A minibinder against a Klebsiella pneumoniae membrane carboxypeptidase

An asparagine on a strand stood out at this site, offering a polar side chain and an accessible backbone among leucines and glycines. It belonged to the target, a membrane carboxypeptidase (penicillin-binding protein) from Klebsiella pneumoniae. All structures and binding effects described here were computed, and none was measured at the bench.

The target sequence was: MVSHHYGTQTVNRGAVLPGMLVKHRESTWTASANKRGRLYLHRGIERTYTTDLLVEVFLNGRGDALNVRKS

The starting binder, 82 residues long, was: SSSSSESLKEAIEDYKDNIADVEKDIKKLRKKINKIESAENLSDKAKAKLAKLKQMLKISEATLETKKKRLKAAEEELKASS

In silico complex, binder last:
Amino acid sequence: MVSHHYGTQTVNRGAVLPGMLVKHRESTWTASANKRGRLYLHRGIERTYTTDLLVEVFLNGRGDALNVRKS
Amino acid sequence: SSSSSESLKEAIEDYKDNIADVEKDIKKLRKKINKIESAENLSDKAKAKLAKLKQMLKISEATLETKKKRLKAAEEELKASS
Repeated sequence: MVSHHYGTQTVNRGAVLPGMLVKHRESTWTASANKRGRLYLHRGIERTYTTDLLVEVFLNGRGDALNVRKS
Repeated sequence: SSSSSESLKEAIEDYKDNIADVEKDIKKLRKKINKIESAENLSDKAKAKLAKLKQMLKISEATLETKKKRLKAAEEELKASS
């Protein structure tokens, strides 16, 4: 993934949709679900979640949040 | 199709949960800001904390507005498809 060349944006965790790329603990994760105050993340077989109020999402070349599940 | 409609209903419920969580965060941020702003004297450290809280509030309010627009659009889509 090279989408981080367009930077990140800090948003409230509630903005994160499944398929968005999230910078978490200095790594890139893909959002899998966002339910009941937990943002679930994965990279390959590794899975985790965060309850951080603010999260960083990667942007596409238009400055919008990158979503790898949406065309 | 009813499976497409069911998927949209699930998304709507997720949006509502996300909105509730963001609204809770905003309420907590406003409470903290009001408490600091009510102090008679603000140290430089307190002023910096206040600035950070106001930034977090602004970001969270923008998030809430966007999510509410998405919810409204999803609800209208469901109504049109049913």

The binder met the target with two helices. Its Val22, Ser60 and Thr63 surrounded that asparagine, Asn12, while its Asp25, Leu29, Met56 and Ile59 covered the patch around target Leu53 and Leu54. At each step, a script made edits to the running best.

Step 1 combined Asp25Ile and Thr63Ser, and the variant was predicted to lose affinity. Binder Asp25, in the first helix, had rested against target Leu53, while Thr63, in the second, had hydrogen-bonded to the backbone of target Asn12. Isoleucine beside leucine was chemically reasonable, but the variant could not be placed reliably, so the contacts offered no explanation. The starting design stayed.

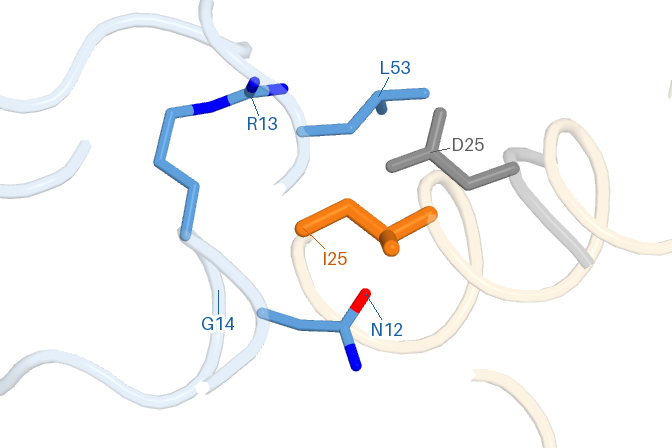
Asp25Ile is shown with the old side chain gray, the new one orange, and target Asn12, Arg13, Gly14 and Leu53 blue. Throughout, dashed lines are the polar contacts of just the one model drawn; the text counts only contacts that most of the models share.

With Asn18Asp, Asp25Tyr and Lys67Pro in step 2, expected affinity decreased. Binder Asn18 had touched target Gly14, and Lys67 had hydrogen-bonded to that glycine's backbone. No dependable pose emerged. Proline cannot donate such a bond and tends to disrupt helices, which made it a plausible culprit, though its effect was not isolated.

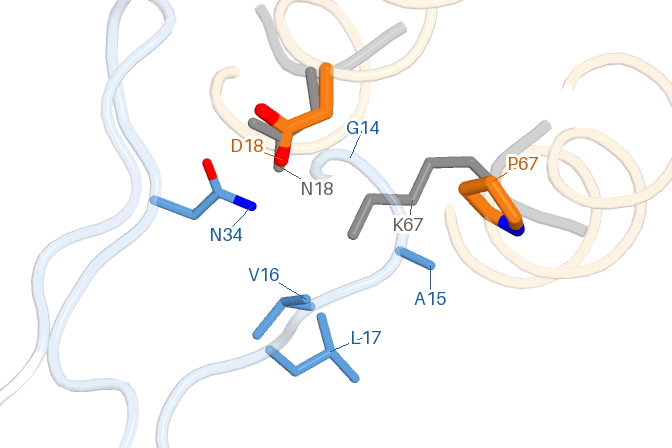
Asn18Asp and Lys67Pro are laid onto the earlier pose near target Gly14, Leu17 and Asn34.

Step 3 brought Asp14Glu and Thr63Ser, and the predicted outcome was a large improvement. Binder Asp14, in the first helix, had lacked a steady partner. Glutamate, one methylene longer, reached target Pro18 and hydrogen-bonded to the backbone of target Asn34. Ser63 kept threonine's bond to the target Asn12 backbone but gave up contact with Gly14 and Ala15. Binder Asp17 also gained a bond to the backbone of target Arg36. The added bonds probably helped, although neither edit could be credited alone. Both were carried forward.

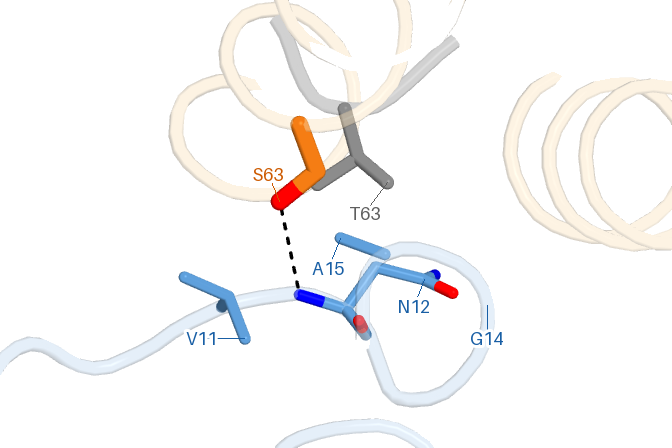
Thr63Ser is shown beside target Val11, Asn12, Gly14 and Ala15.

Following Asp17Glu, Ser60Asp and Arg70Lys in step 4, modelled binding was severely impaired. Binder Asp17 had held the target Arg36 backbone, Ser60 had hydrogen-bonded to target Asn12, and Arg70 had lain against target Leu17, close to the like charge of target Lys70. The variant found no convincing position, perhaps because aspartate at 60 put a charge where a small neutral hydroxyl had fitted.

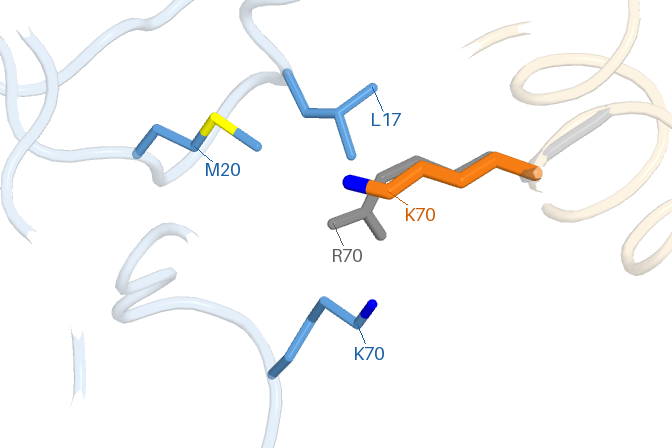
Arg70Lys is laid onto the earlier pose beside target Leu17, Met20 and Lys70.

In the Asp44Gly and Ile59Val variant of step 5, the computed association was much weaker than in the running best. Both positions lay in the binder's second helix, where Asp44 had no lasting contact and Ile59 nestled against target Thr10, Val11 and Leu54. The new pose was uncertain. Valine may have underfilled that patch, and glycine may have destabilized the helix.

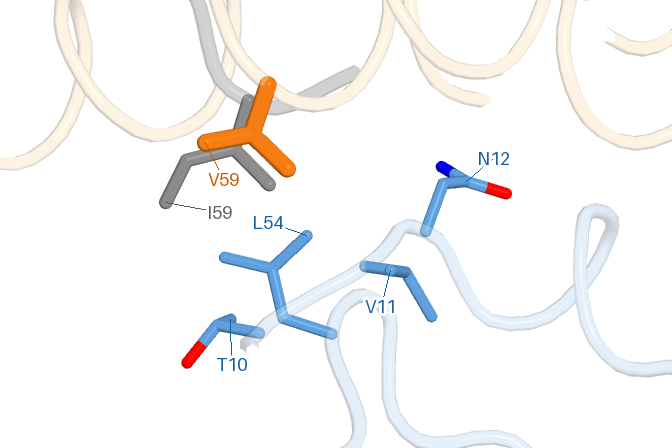
Ile59Val is shown against target Thr10, Val11, Asn12 and Leu54.

Step 6 altered the binder by Ser60Pro and Ser63Thr, and its predicted grip loosened greatly. Both serines had hydrogen-bonded to target Asn12, and without them no trustworthy pose appeared. Threonine at 63 had been accommodated in the starting design, so suspicion fell more on proline, which removed a hydroxyl and probably distorted the second helix.

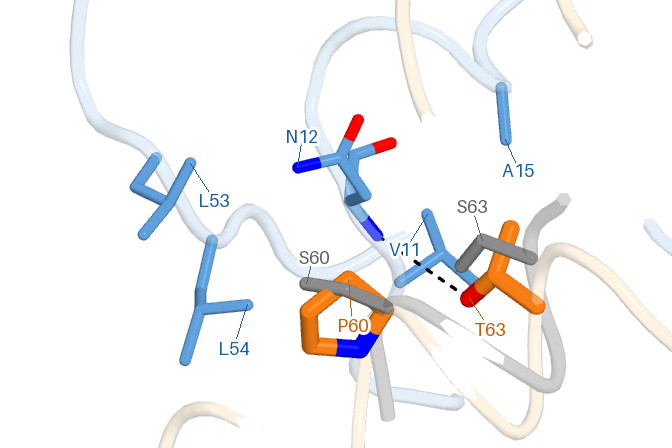
Ser63Thr and Ser60Pro are shown near target Val11, Asn12, Ala15 and Leu54.

The Lys9Arg and Ser82Gln variant of step 7 was predicted to gain affinity. Neither binder position, one early in the first helix and one at the C-terminus, touched the target steadily before or after, and binder Glu14 lost its contact with target Pro18. The contacts did not explain the gain. This variant became the running best.

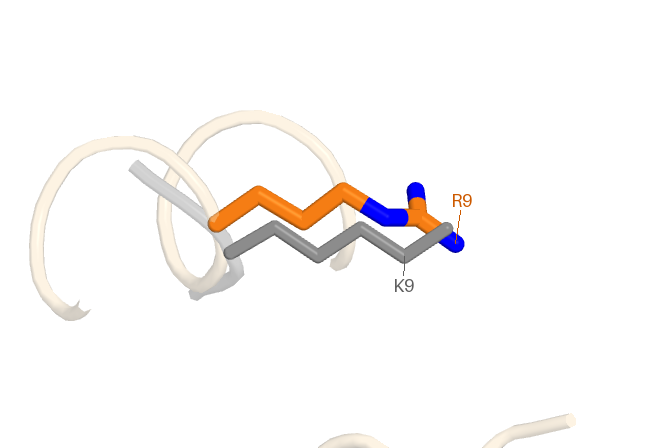
Lys9Arg is shown with no target residue close enough to draw.

With Asp21Asn and Ile59Val in step 8, expected affinity fell sharply. Binder Asp21 had hydrogen-bonded to the backbone of target Gly37, whereas asparagine only grazed target Gly14. Val59 kept all of isoleucine's partners. The lost bond, a looser fit from the smaller side chain, or both could have been responsible.

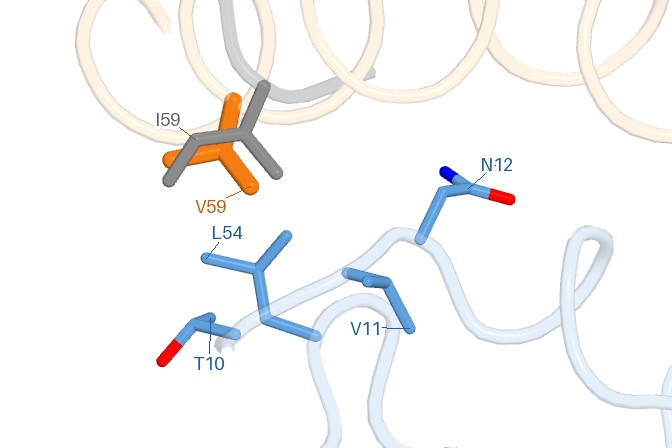
Ile59Val is shown with target Thr10, Val11, Asn12 and Leu54.

Step 9 introduced Asn18Ala, Leu29Phe and Arg70Lys, and the computed result was a steep decline. Binder Asn18 had by then been touching target Gly14 and bonding to the target Asn34 backbone, while Leu29 met target Leu53 and Arg70 met target Leu17. Alanine's side chain could not make that bond, and phenylalanine might have crowded the leucine patch, but without a reliable pose these remained inferences.

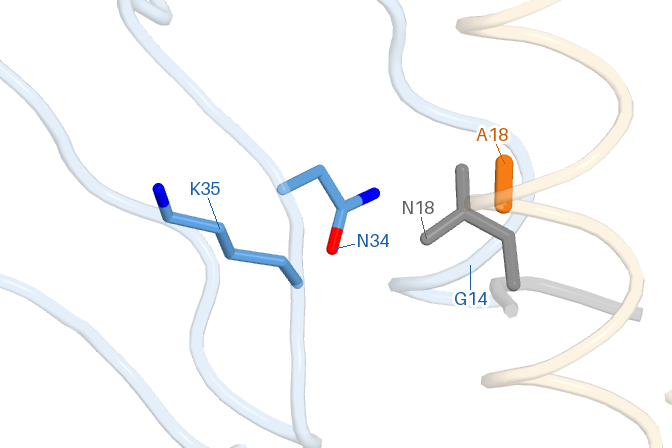
Asn18Ala is shown near target Gly14, Asn34 and Lys35.

Following Leu42Lys and Ile59Val in step 10, the modelled complex showed much poorer binding. Binder position 42, in the connecting loop, made no steady contact either way. Val59 still met target Thr10, Val11 and Leu54, and binder Glu14 even regained target Pro18. Valine had now accompanied three large losses with different companion edits, suggesting that isoleucine's extra carbon mattered, although it was never tested alone.

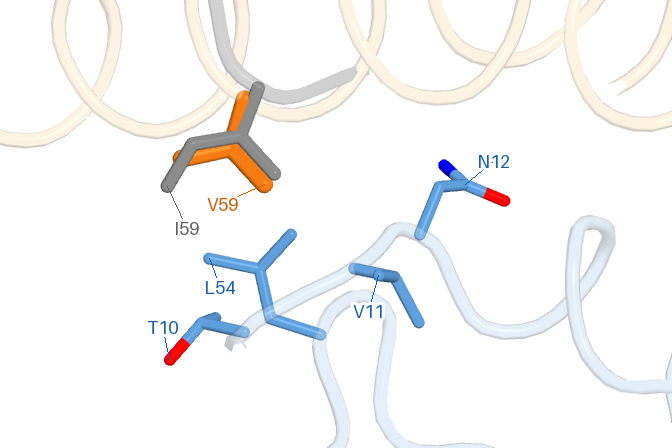
Ile59Val is shown facing target Thr10, Val11, Asn12 and Leu54.

In step 11, with Ile59Lys and Arg70Leu, predicted binding was far weaker than in the running best. Leucine might have suited target Leu17, arginine's former partner, but lysine brought a charge to the largely nonpolar patch around target Val11 and Leu54. That seemed the likelier cost, though the variant's placement was too uncertain to tell.

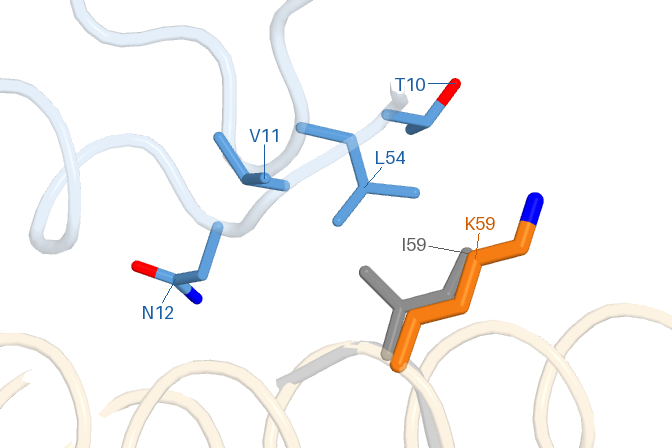
Ile59Lys is laid onto the earlier pose against target Thr10, Val11, Asn12 and Leu54.

Step 12 changed the first helix by Tyr15Ile and Asn18Glu, and the binder's computed hold slackened greatly. Tyr15 had leaned on target Leu17, and Asn18 had fitted against target Gly14 and Asn34. No clear pose remained. Isoleucine may have lacked the ring's reach, while glutamate added length and charge close to the target backbone.

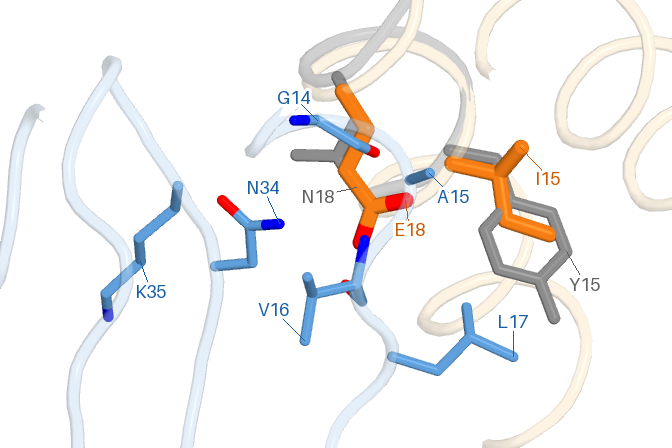
Asn18Glu and Tyr15Ile are laid onto the earlier pose near target Gly14, Leu17 and Asn34.

Step 13 made Ser2Gly, Asp17Glu and Arg70Asn, and the variant was predicted to gain affinity. Binder position 2 stayed out of steady contact, Glu17 preserved the bond to the target Arg36 backbone, and Asn70 still lay on target Leu17. Elsewhere, binder Lys67 added contact with target Ala15 and a bond to the Val16 backbone, and binder Asn18 settled against target Asn34, while binder Asp21 lost its bond to target Gly37. Removing a positive charge near target Lys70 may have helped, but the edits were not separated. All three were carried forward.

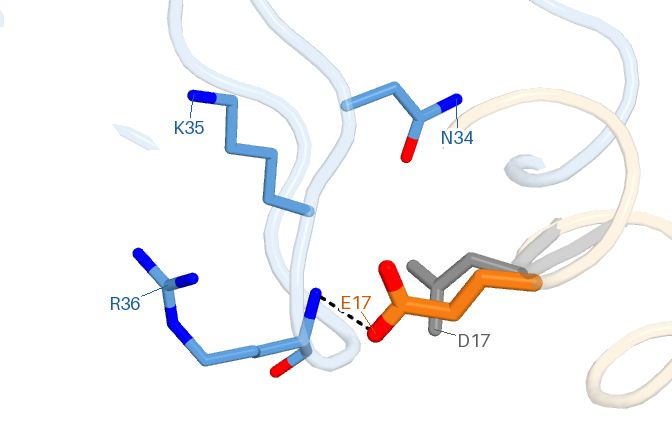
Asp17Glu is shown beside target Asn34, Lys35 and Arg36.

With Glu14Tyr, Tyr15Arg and Lys67Ser in step 14, expected affinity dropped a long way. Binder Tyr14 kept the bond to the target Asn34 backbone and added contacts with Leu17 and Pro18. Arg15 still touched target Leu17 but brought a positive charge near target Lys70. Ser67 merely brushed target Ala15, forfeiting lysine's bonds to Gly14 and Val16. Binder Glu17 and Asn18 also lost their bonds to the target backbone, and Asn70 left target Leu17. The new aromatic packing apparently could not compensate.

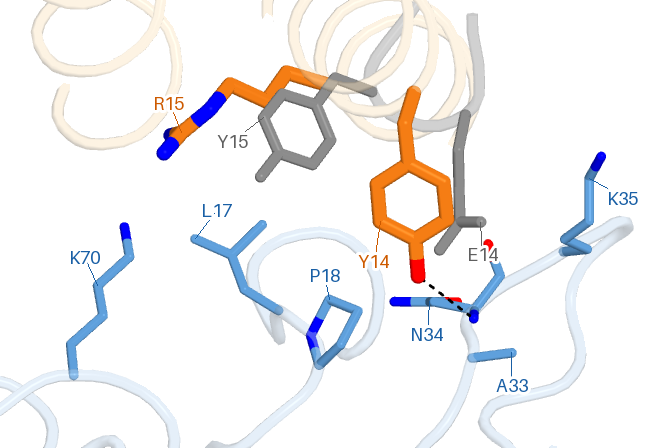
Glu14Tyr and Tyr15Arg are shown near target Leu17, Pro18, Asn34 and Lys70.

Step 15 paired Lys67Thr with Asn70Lys, and the predicted outcome was a decline. Binder Thr67 only skimmed target Gly14 and Ala15, presumably too short, like serine, to replace lysine's bonds. The binder's new Lys70 lost the contact with target Leu17 and sat near the target's own Lys70, where repulsion was likely. Binder Glu14 and Asn18 both lost their bonds to target Asn34.

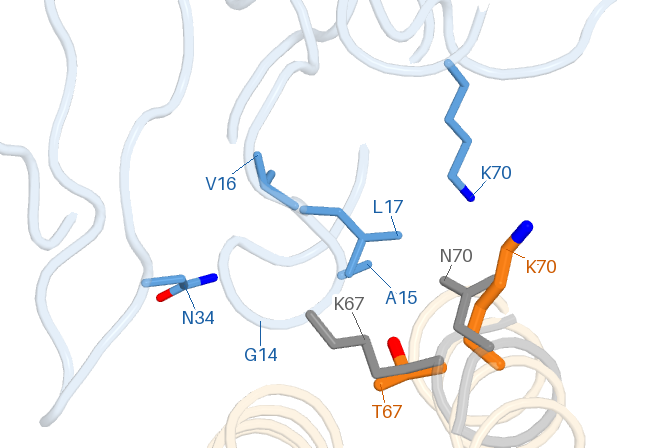
Lys67Thr and Asn70Lys are shown near target Gly14, Ala15, Leu17 and Lys70.

Following Glu17Met, Val22Leu and Ser60Tyr in step 16, modelled binding was badly impaired. Methionine could not reproduce glutamate's bond to the target Arg36 backbone. Binder Val22 and Ser60 had both sat against target Asn12, so enlarging them may have crowded it, although no reliable pose was available to confirm this.

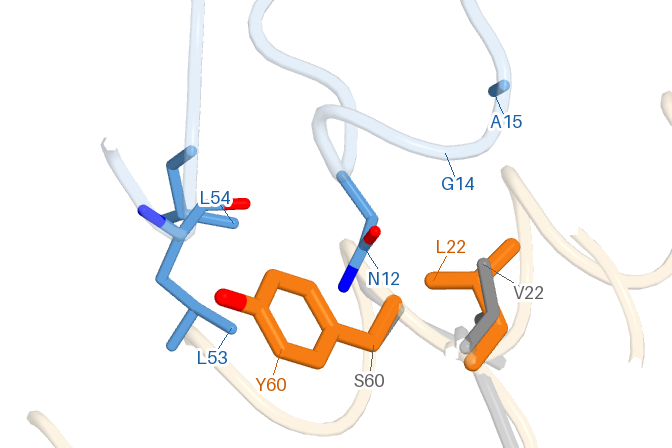
Ser60Tyr and Val22Leu are laid onto the earlier pose near target Asn12, Gly14 and Leu53.

The best design overall came from step 13. It carried Ser2Gly, Lys9Arg, Asp14Glu, Asp17Glu, Thr63Ser, Arg70Asn and Ser82Gln, had a confidently modelled interface, and was predicted to bind far better than the start.

Its sequence was: SGSSSESLREAIEEYKENIADVEKDIKKLRKKINKIESAENLSDKAKAKLAKLKQMLKISEASLETKKKNLKAAEEELKASQ

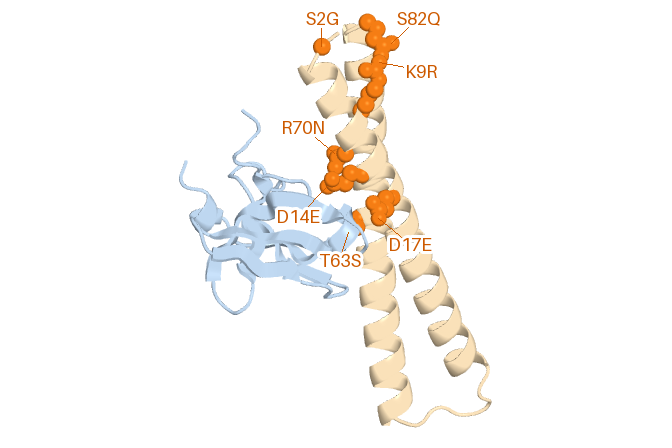
The whole final complex is shown with the target pale blue, the binder pale orange, and side chains that differ from the start as orange spheres.

The predictions favored a binder that hydrogen-bonded extensively to the target backbone, though edits always came in groups and each positional preference remained an inference. In the first helix, that meant polar side chains of suitable reach: Glu14 and Asn18 for target Asn34, and an acidic residue at 17 for target Arg36. In the second, it meant a long Lys67 for target Gly14 and Val16. Target Asn12 was best served by compact binder neighbors, Val22, Ser60 and Ser63, with a further bond from Asp25. Nonpolar packing came from binder Tyr15 on target Leu17, Met56 on target Leu53 and Leu54, and Ile59 on target Thr10, Val11 and Leu54, with neutral Asn70 also covering target Leu17. The predictions argued against shrinking or charging position 59, shortening 67, adding bulk or charge at 60, putting proline in the second helix, and bringing positive charge toward target Lys70.